Mutations in a minibinder against a DUF2507 protein

The target was the DUF2507 domain-containing protein of Salicibibacter halophilus.

Target sequence: MGGKLLARKTPLDDIEEIPSFFERAGWGKIEKQKESKTQWKYELQLMSDEKKPAFSRHLEAGFLAGQFELLYGTVAEATMEKKRNGIKLHIHIDPF

Starting binder sequence: SYERKAATARSKLESLRSNVENILRNRGGEVPPSLVRRVEELLRQAERVVREVERLVSRPRYDRRRLERDFDRLIDLFAAANKVVARMPQ

The predicted pose of the binder on its target:
């Protein structure tokens, strides 16, 4: 199941709920690092090192992008950068 | 270009307005009046900002700071309106 599809089936009332959802889902601890009107940077710390394969991290990124798509009514893209102890997630929209 | 962005903003506003009108036509009796009032106020605010943007892009010289502020406001207004619409029965 793709992350954007999962987001549409599980819409969050507020993007501020993202960290609690990640913890409940066992996806790891996620923290917002930076925010602008069209970009958000998150850092995802996995619950244990190296347990999740790369395709499941695509699920988390797609879920984030999907939540922003629902909120802003436009396509959102997520990119990932692997780090030694986690993942940076960069979400951006181009609303116009 | 700012002209293209203005056209996109107008199109998004018209699509949102049409969606709200369809909801109210089909299921308006099930929508709490407070949500109707809230979304209609947001649509009025968005219309004013889109008209301002349309005026600004018609000028021979762009007021870039004003345009960027207006587009930032439209992002917030559209997000707020989408959130209200999401609470309506559909």
């Amino acid at each position: 199941m793709g992350g954007k599809l999962l987001a549409r089936k599980t819409p969050l009332d507020d993007i501020e709920e993202i960290p609690s959802f990640f913890e409940r889902a066992g996806w790891g601890k996620i923290e917002k690092q930076k925010e602008s009107k069209t970009q958000w940077k998150y850092e995802l710390q996995l619950m244990s090192d190296e347990k999740k394969p790369a395709f499941s991290r695509h699920l988390e990124a797609g879920f984030l992008a999907g939540q922003f798509e629902l909120l802003y009514g436009t396509v959102a893209e997520a990119t990932m950068e692997k780090k030694r102890n986690g993942i940076k997630l960069h979400i951006h929209i181009d609303p116009f | 270009s700012y002209e293209r962005k203005a056209a996109t903003a107008r199109s998004k506003l018209e699509s949102l307005r049409s969606n709200v009108e369809n909801i109210l036509r089909n299921r308006g009796g099930e929508v709490p009046p407070s949500l109707v009032r809230r979304v209609e106020e947001l649509l009025r605010q968005a219309e004013r900002v889109v008209r301002e943007v349309e005026r600004l892009v018609s000028r021979p010289r762009y007021d870039r700071r004003r345009l960027e502020r207006d587009f930032d406001r439209l992002i917030d207004l559209f997000a707020a309106a989408n959130k209200v619409v999401a609470r309506m029965p559909q």

All structures and binding outcomes described here were predicted by computation, not measured.

The first design, p.Ile75Trp/p.Ala79Leu/p.Lys83His, probably impaired binding relative to the starting binder. All three positions lay on the binder's third helix. Ile75 had rested against target Tyr72, Pro95 and Phe96, Ala79 had touched target Leu71 and Tyr72, and Lys83 had formed a salt bridge with target Asp14. The mutant could not be placed reliably on the target. Crowding by the larger side chains or loss of the charge pair may have been responsible. The starting binder remained the incumbent, the best design so far and the basis for the next.

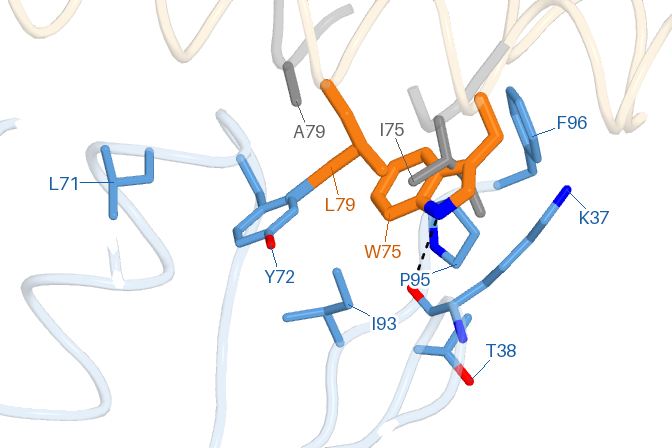
Binder mutations p.Ile75Trp/p.Ala79Leu near target Leu71, Tyr72, Pro95 and Phe96, with old side chains in gray, new ones in orange and target residues in blue. The close-ups each come from a single predicted structure, whose polar contacts are dashed; the text counts only contacts that most of the models share.

The set p.Asn19Arg/p.Val53Ala/p.Asn82Arg was predicted to underperform the incumbent. Binder Asn82, on the third helix, had hydrogen-bonded to the backbone of target Leu71, whereas Asn19 on the first helix and Val53 on the second had no lasting contact with the target. No dependable complex emerged. The longer arginine may have broken that bond, or alanine may have weakened the binder's own packing, but the effects could not be separated.

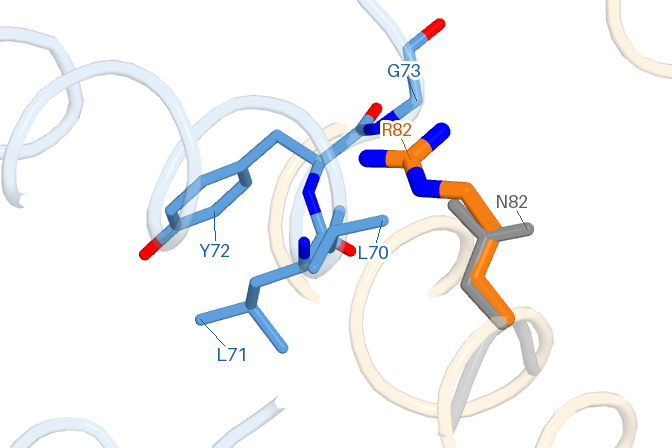
Binder p.Asn82Arg, overlaid on the earlier pose, beside target Leu70, Leu71, Tyr72 and Gly73.

The p.Lys5Arg/p.Lys12Phe/p.Phe71Tyr mutations compromised predicted affinity. Binder Lys5 and Lys12, on the first helix, and Phe71, on the third, had all lain against Phe96, the target's last residue. Lys12 had also hydrogen-bonded to the backbone of target Gly73, which a phenylalanine side chain cannot do. Altering so much of the surface around Phe96 may have spoiled the fit, although the mutant's position was too uncertain to show how.

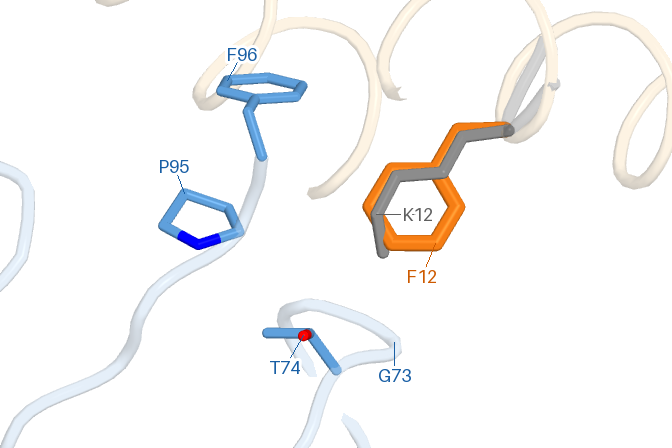
Binder p.Lys12Phe, overlaid on the earlier pose, near target Gly73, Thr74, Pro95 and Phe96.

Against the incumbent, p.Phe71Leu/p.Leu74Ile/p.Phe78Pro was computed to bind more weakly. On the binder's third helix, Phe71 and Phe78 had pressed against target Phe96, while Leu74 had only grazed it. The mutant found no convincing orientation. Proline was a natural suspect, since it removes an aromatic ring and interrupts a helix's backbone hydrogen bonds, but it was not tested alone.

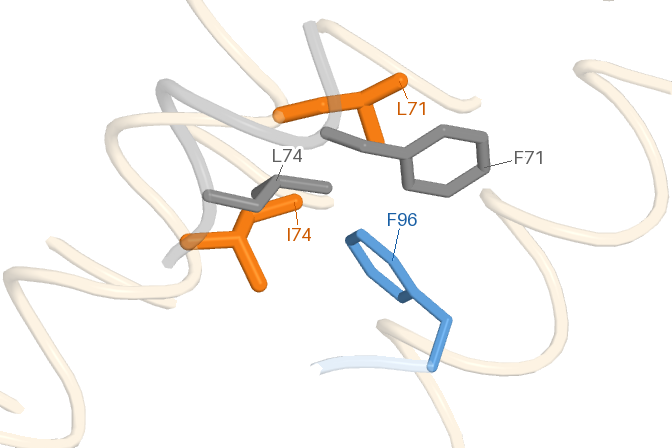
Binder p.Phe71Leu/p.Leu74Ile beside target Phe96.

Adding p.Lys12Tyr/p.Ile75Glu/p.Ala79Trp to the binder was expected to weaken binding. The design replaced the lysine that bonded to target Gly73, put a charge where isoleucine had met target Tyr72, Pro95 and Phe96, and set a bulky indole where alanine had fitted against target Leu71 and Tyr72. Any of these could have accounted for the lack of a well-defined complex.

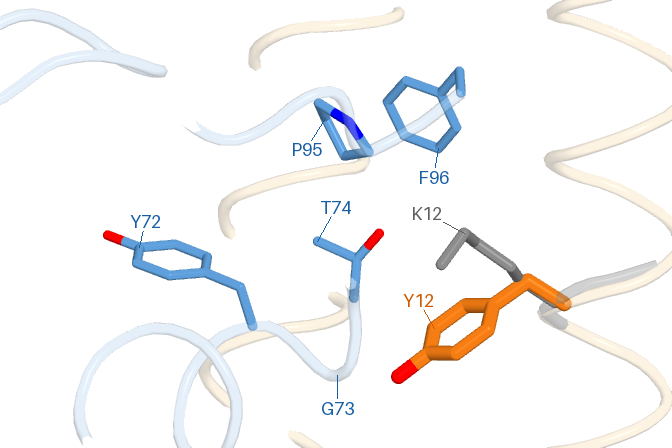
Binder p.Lys12Tyr, overlaid on the earlier pose, near target Tyr72, Gly73, Thr74 and Phe96.

The single mutation p.Ala9Asp probably impaired binding. Binder Ala9, on the first helix, had offered its methyl group to target Phe96, and with aspartate the binder had no clear placement. A larger, charged side chain presumably suited this close nonpolar contact poorly, because a carboxylate is costly to strip of water.

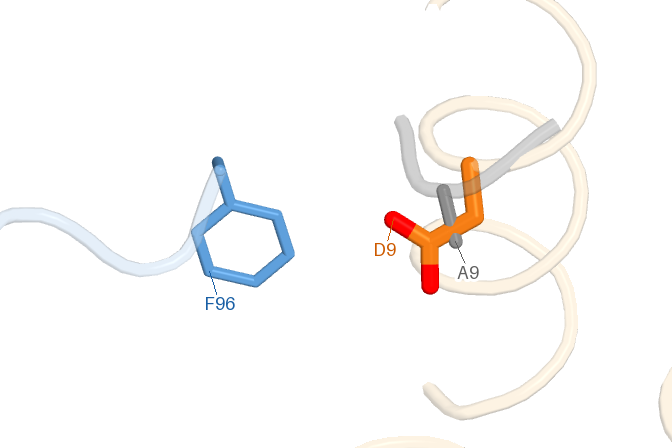
Binder p.Ala9Asp beside target Phe96.

On its own, p.Ile75Glu underperformed the incumbent in the predictions. The branched hydrocarbon of binder Ile75 had lain among the rings of target Tyr72, Pro95 and Phe96, and glutamate gave no trustworthy arrangement in its place. This mutation was thus harmful without its earlier companions, which suggested that the patch called for a nonpolar partner.

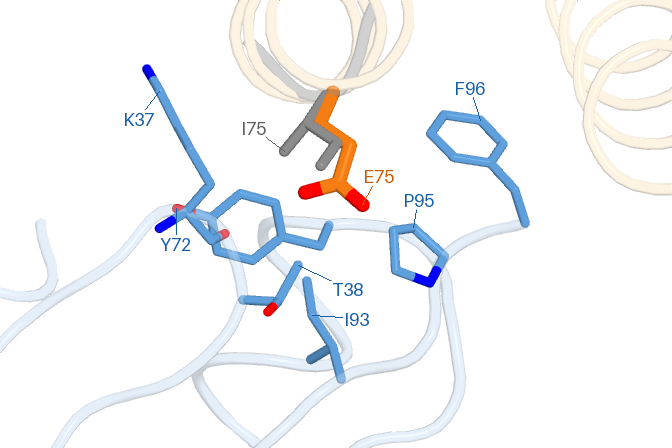
Binder p.Ile75Glu, overlaid on the earlier pose, among target Lys37, Thr38, Tyr72, Pro95 and Phe96.

The p.Lys12Gly/p.Phe78Tyr/p.Lys83Asn mutations lowered the modelled affinity. Glycine removed the binder side chain that had reached target Gly73 and Phe96, tyrosine added a hydroxyl to a ring that had touched Phe96, and asparagine lacked the charge that had paired with target Asp14. With the bound geometry unresolved, the loss could not be assigned to any one change.

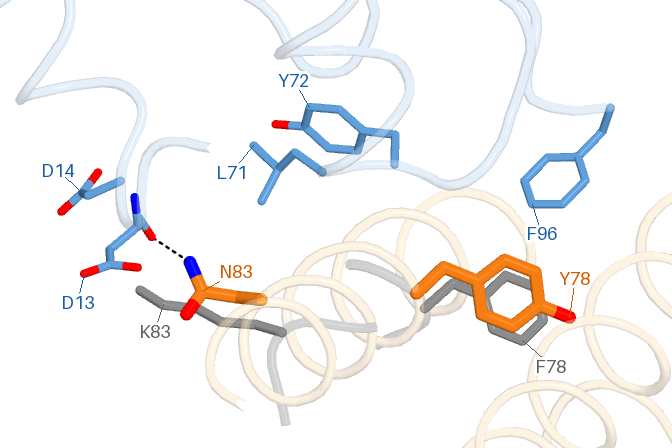
Binder p.Phe78Tyr/p.Lys83Asn with target Asp13, Asp14, Leu71, Tyr72 and Phe96.

Compared with the incumbent, p.Lys5Gln was about equivalent in predicted binding. Binder Gln5 leaned on target Phe96, as the lysine had. The contact therefore seemed to need no positive charge, and may have relied on the methylene groups common to both side chains. The mutation was not carried forward.

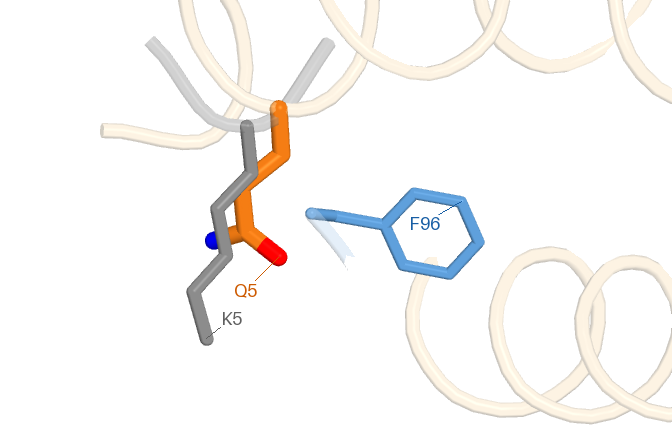
Binder p.Lys5Gln beside target Phe96.

Introducing p.Lys12Ser/p.Phe71Ile/p.Ala79Ser was expected to make binding weaker. Binder Ser12 was probably too short to reach target Gly73 as lysine had, binder Ile71 offered no ring to target Phe96, and binder Ser79 brought a hydroxyl to the contact with target Leu71 and Tyr72. No reliable model of the complex was obtained to tell which mattered.

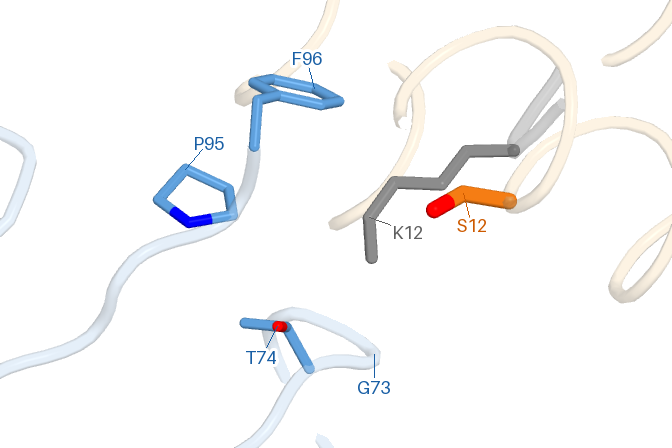
Binder p.Lys12Ser near target Gly73, Thr74, Pro95 and Phe96.

The p.Ala9Met mutation probably harmed binding. Where binder Ala9 had sat against target Phe96, methionine left the docking uncertain. Since a nonpolar replacement had now fared poorly as well as a charged one, the simplest inference was that this position had room only for a small side chain.

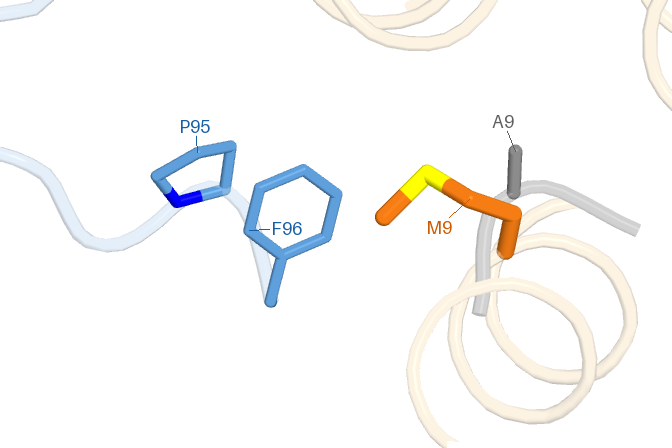
Binder p.Ala9Met beside target Pro95 and Phe96.

The set p.Phe71Ala/p.Leu74Lys/p.Phe78Lys ranked below the incumbent in predicted binding. It removed the binder phenylalanines that had flanked target Phe96 and put charges on a hydrophobic face of the third helix. The mutant had no settled position, plausibly because it had lost a nonpolar seat for the target's ring or because its own helices fitted together less well.

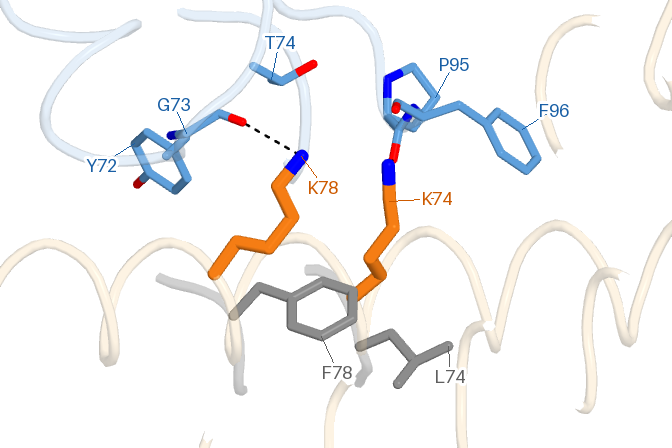
Binder p.Leu74Lys/p.Phe78Lys near target Tyr72, Gly73, Pro95 and Phe96.

The p.Lys5Phe/p.Asp63Lys/p.Asn82Trp mutations compromised computed affinity. A rigid ring replaced the flexible binder Lys5 beside target Phe96, and a large indole replaced the amide that had bonded to the backbone of target Leu71. The charge reversal at binder position 63 fell in a loop with no persistent target contact. Added bulk was a possible cause, but no credible complex was available to confirm it.

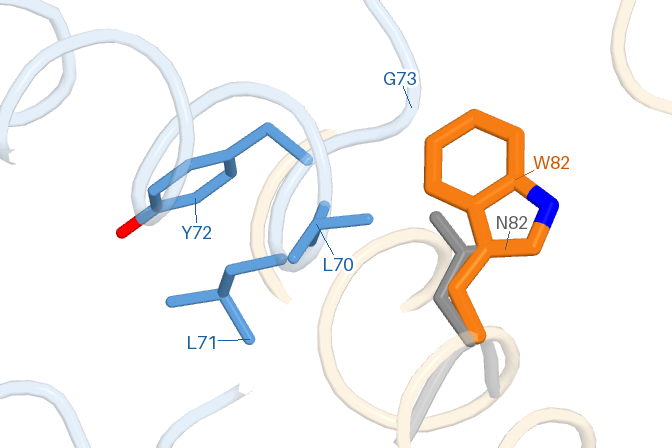
Binder p.Asn82Trp, overlaid on the earlier pose, beside target Leu70, Leu71, Tyr72 and Gly73.

Set against the incumbent, p.Ala86Leu was predicted to bind more strongly. Binder Ala86, near the end of the third helix, had made no consistent contact, whereas leucine reached target Leu70. The longer aliphatic side chain presumably buried more nonpolar surface at the edge of the interface. As the only mutation it could be credited with the gain, and this design became the incumbent.

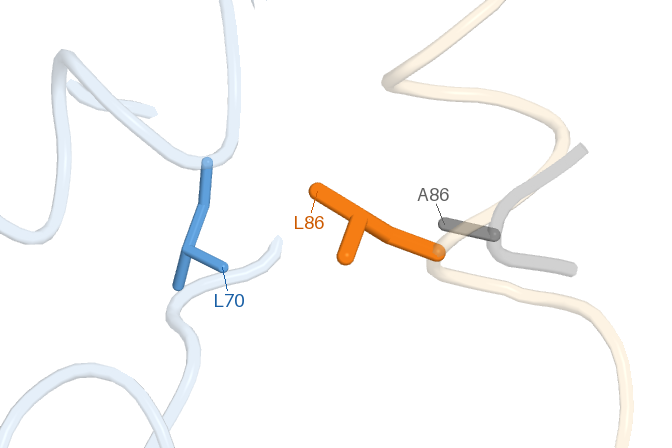
Binder p.Ala86Leu beside target Leu70.

Adding p.Lys12Gly/p.Asn19Arg/p.Asn82Arg to that binder was expected to make binding tighter. Binder Gly12 gave up the hydrogen bond to target Gly73 and only brushed Phe96, while binder Arg19 came just within reach of Gly73. Binder Asn82 had touched and hydrogen-bonded to target Leu71; the arginine instead lay against target Thr74 and bonded to the backbone of Pro95.

The binder also shifted on the target. Its Asp72 turned a simple contact with target Lys37 into a salt bridge, its Ile75 left target Tyr72 and met Lys37, its Leu86 gained contact with target Gly73, and its Lys5 parted from target Phe96. Each of the three mutations had appeared in an earlier losing design, so their value apparently depended on context. Perhaps removing the lysine allowed a seating that the long Arg82 could secure. All three were carried forward in the new incumbent.

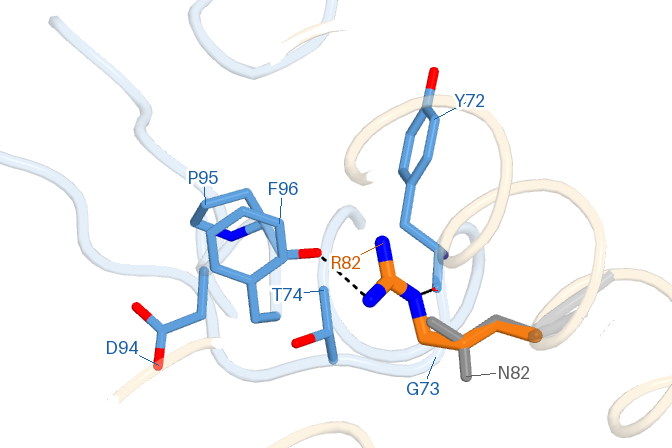
Binder p.Asn82Arg, with the old binder overlaid on the new pose, near target Tyr72, Gly73, Thr74 and Pro95.

The design p.Gly12Arg/p.Ile75Val/p.Arg82Trp probably impaired binding severely. It put a long side chain where binder Gly12 had skimmed target Phe96, and shortened binder Ile75, which had spanned target Lys37, Thr38, Pro95 and Phe96. It also removed the arginine that had bonded to the backbone of target Pro95. The mutant could no longer be docked with confidence, possibly because these changes together undid the shifted fit, and the incumbent stood.

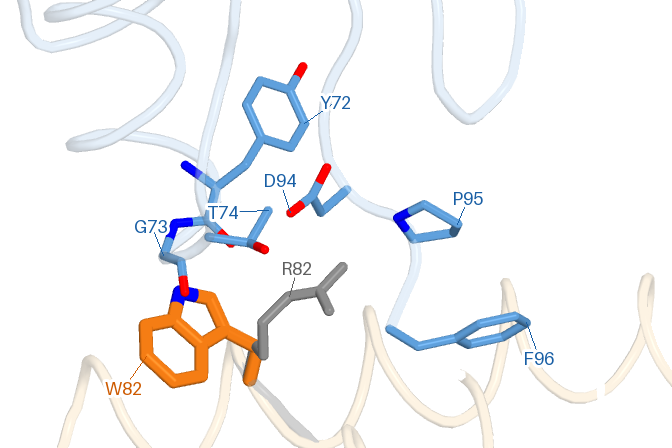
Binder p.Arg82Trp, overlaid on the earlier pose, near target Tyr72, Gly73, Thr74 and Pro95.

The set p.Thr8Asp/p.Ser15Arg/p.Phe71Leu was predicted to outperform the incumbent. Binder Ser15, on the first helix, had lacked a regular target partner, but arginine formed a salt bridge with target Asp94 and a hydrogen bond to the backbone of Phe96. Binder Thr8 and Phe71 had both rested on target Phe96, and their replacements made only glancing contact. The new bonds from the long, positively charged arginine plausibly outweighed that lost packing, although no design isolated it. All three mutations were kept.

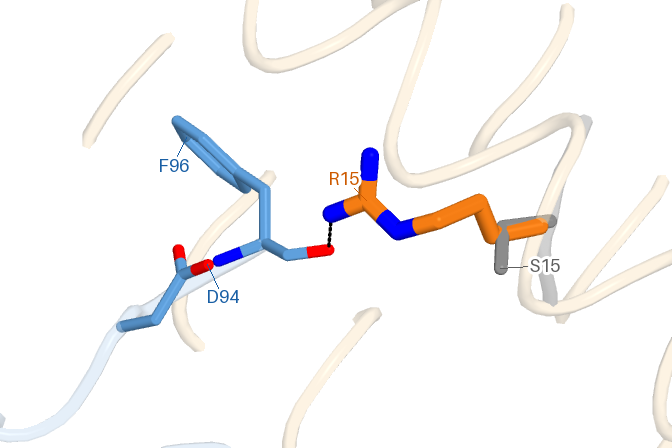
Binder p.Ser15Arg with target Asp94 and Phe96.

This design was the best overall. It carried p.Thr8Asp/p.Lys12Gly/p.Ser15Arg/p.Asn19Arg/p.Phe71Leu/p.Asn82Arg/p.Ala86Leu, had a confidently modelled interface, and was predicted to bind far better than the starting binder.

Final binder sequence: SYERKAADARSGLERLRSRVENILRNRGGEVPPSLVRRVEELLRQAERVVREVERLVSRPRYDRRRLERDLDRLIDLFAAARKVVLRMPQ

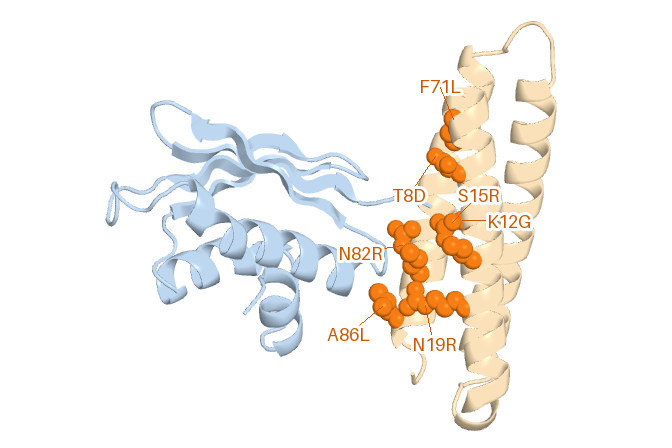
The whole final complex, with the target in pale blue, the binder in pale orange and the side chains that differ from the start as orange spheres.

Taken together, the predictions favored a nonpolar seat for target Phe96, built from a small residue at binder position 9 and the hydrophobic binder residues Leu74, Ile75 and Phe78. Leucine at binder position 86 usefully extended the interface. Around this core, the favored binder placed Asp72 and Asp76 against target Lys37, and Arg15 against target Asp94. Its arginines also supplied long hydrogen-bond donors to the target's loop backbone: Arg15 to target Phe96, Arg19 to target Gly73, and Arg82 to target Tyr72 and Pro95. Binder Arg19 and Arg82 were favored only in the company of Gly12 and Leu86.

The predictions disfavored charge or bulk at binder position 9 and an acid at position 75, while tolerating glutamine at position 5 in the starting binder. On the weaker evidence of combined mutations, they also argued against replacing binder Phe78 or Ala79, and against tryptophan at binder positions 75 and 82.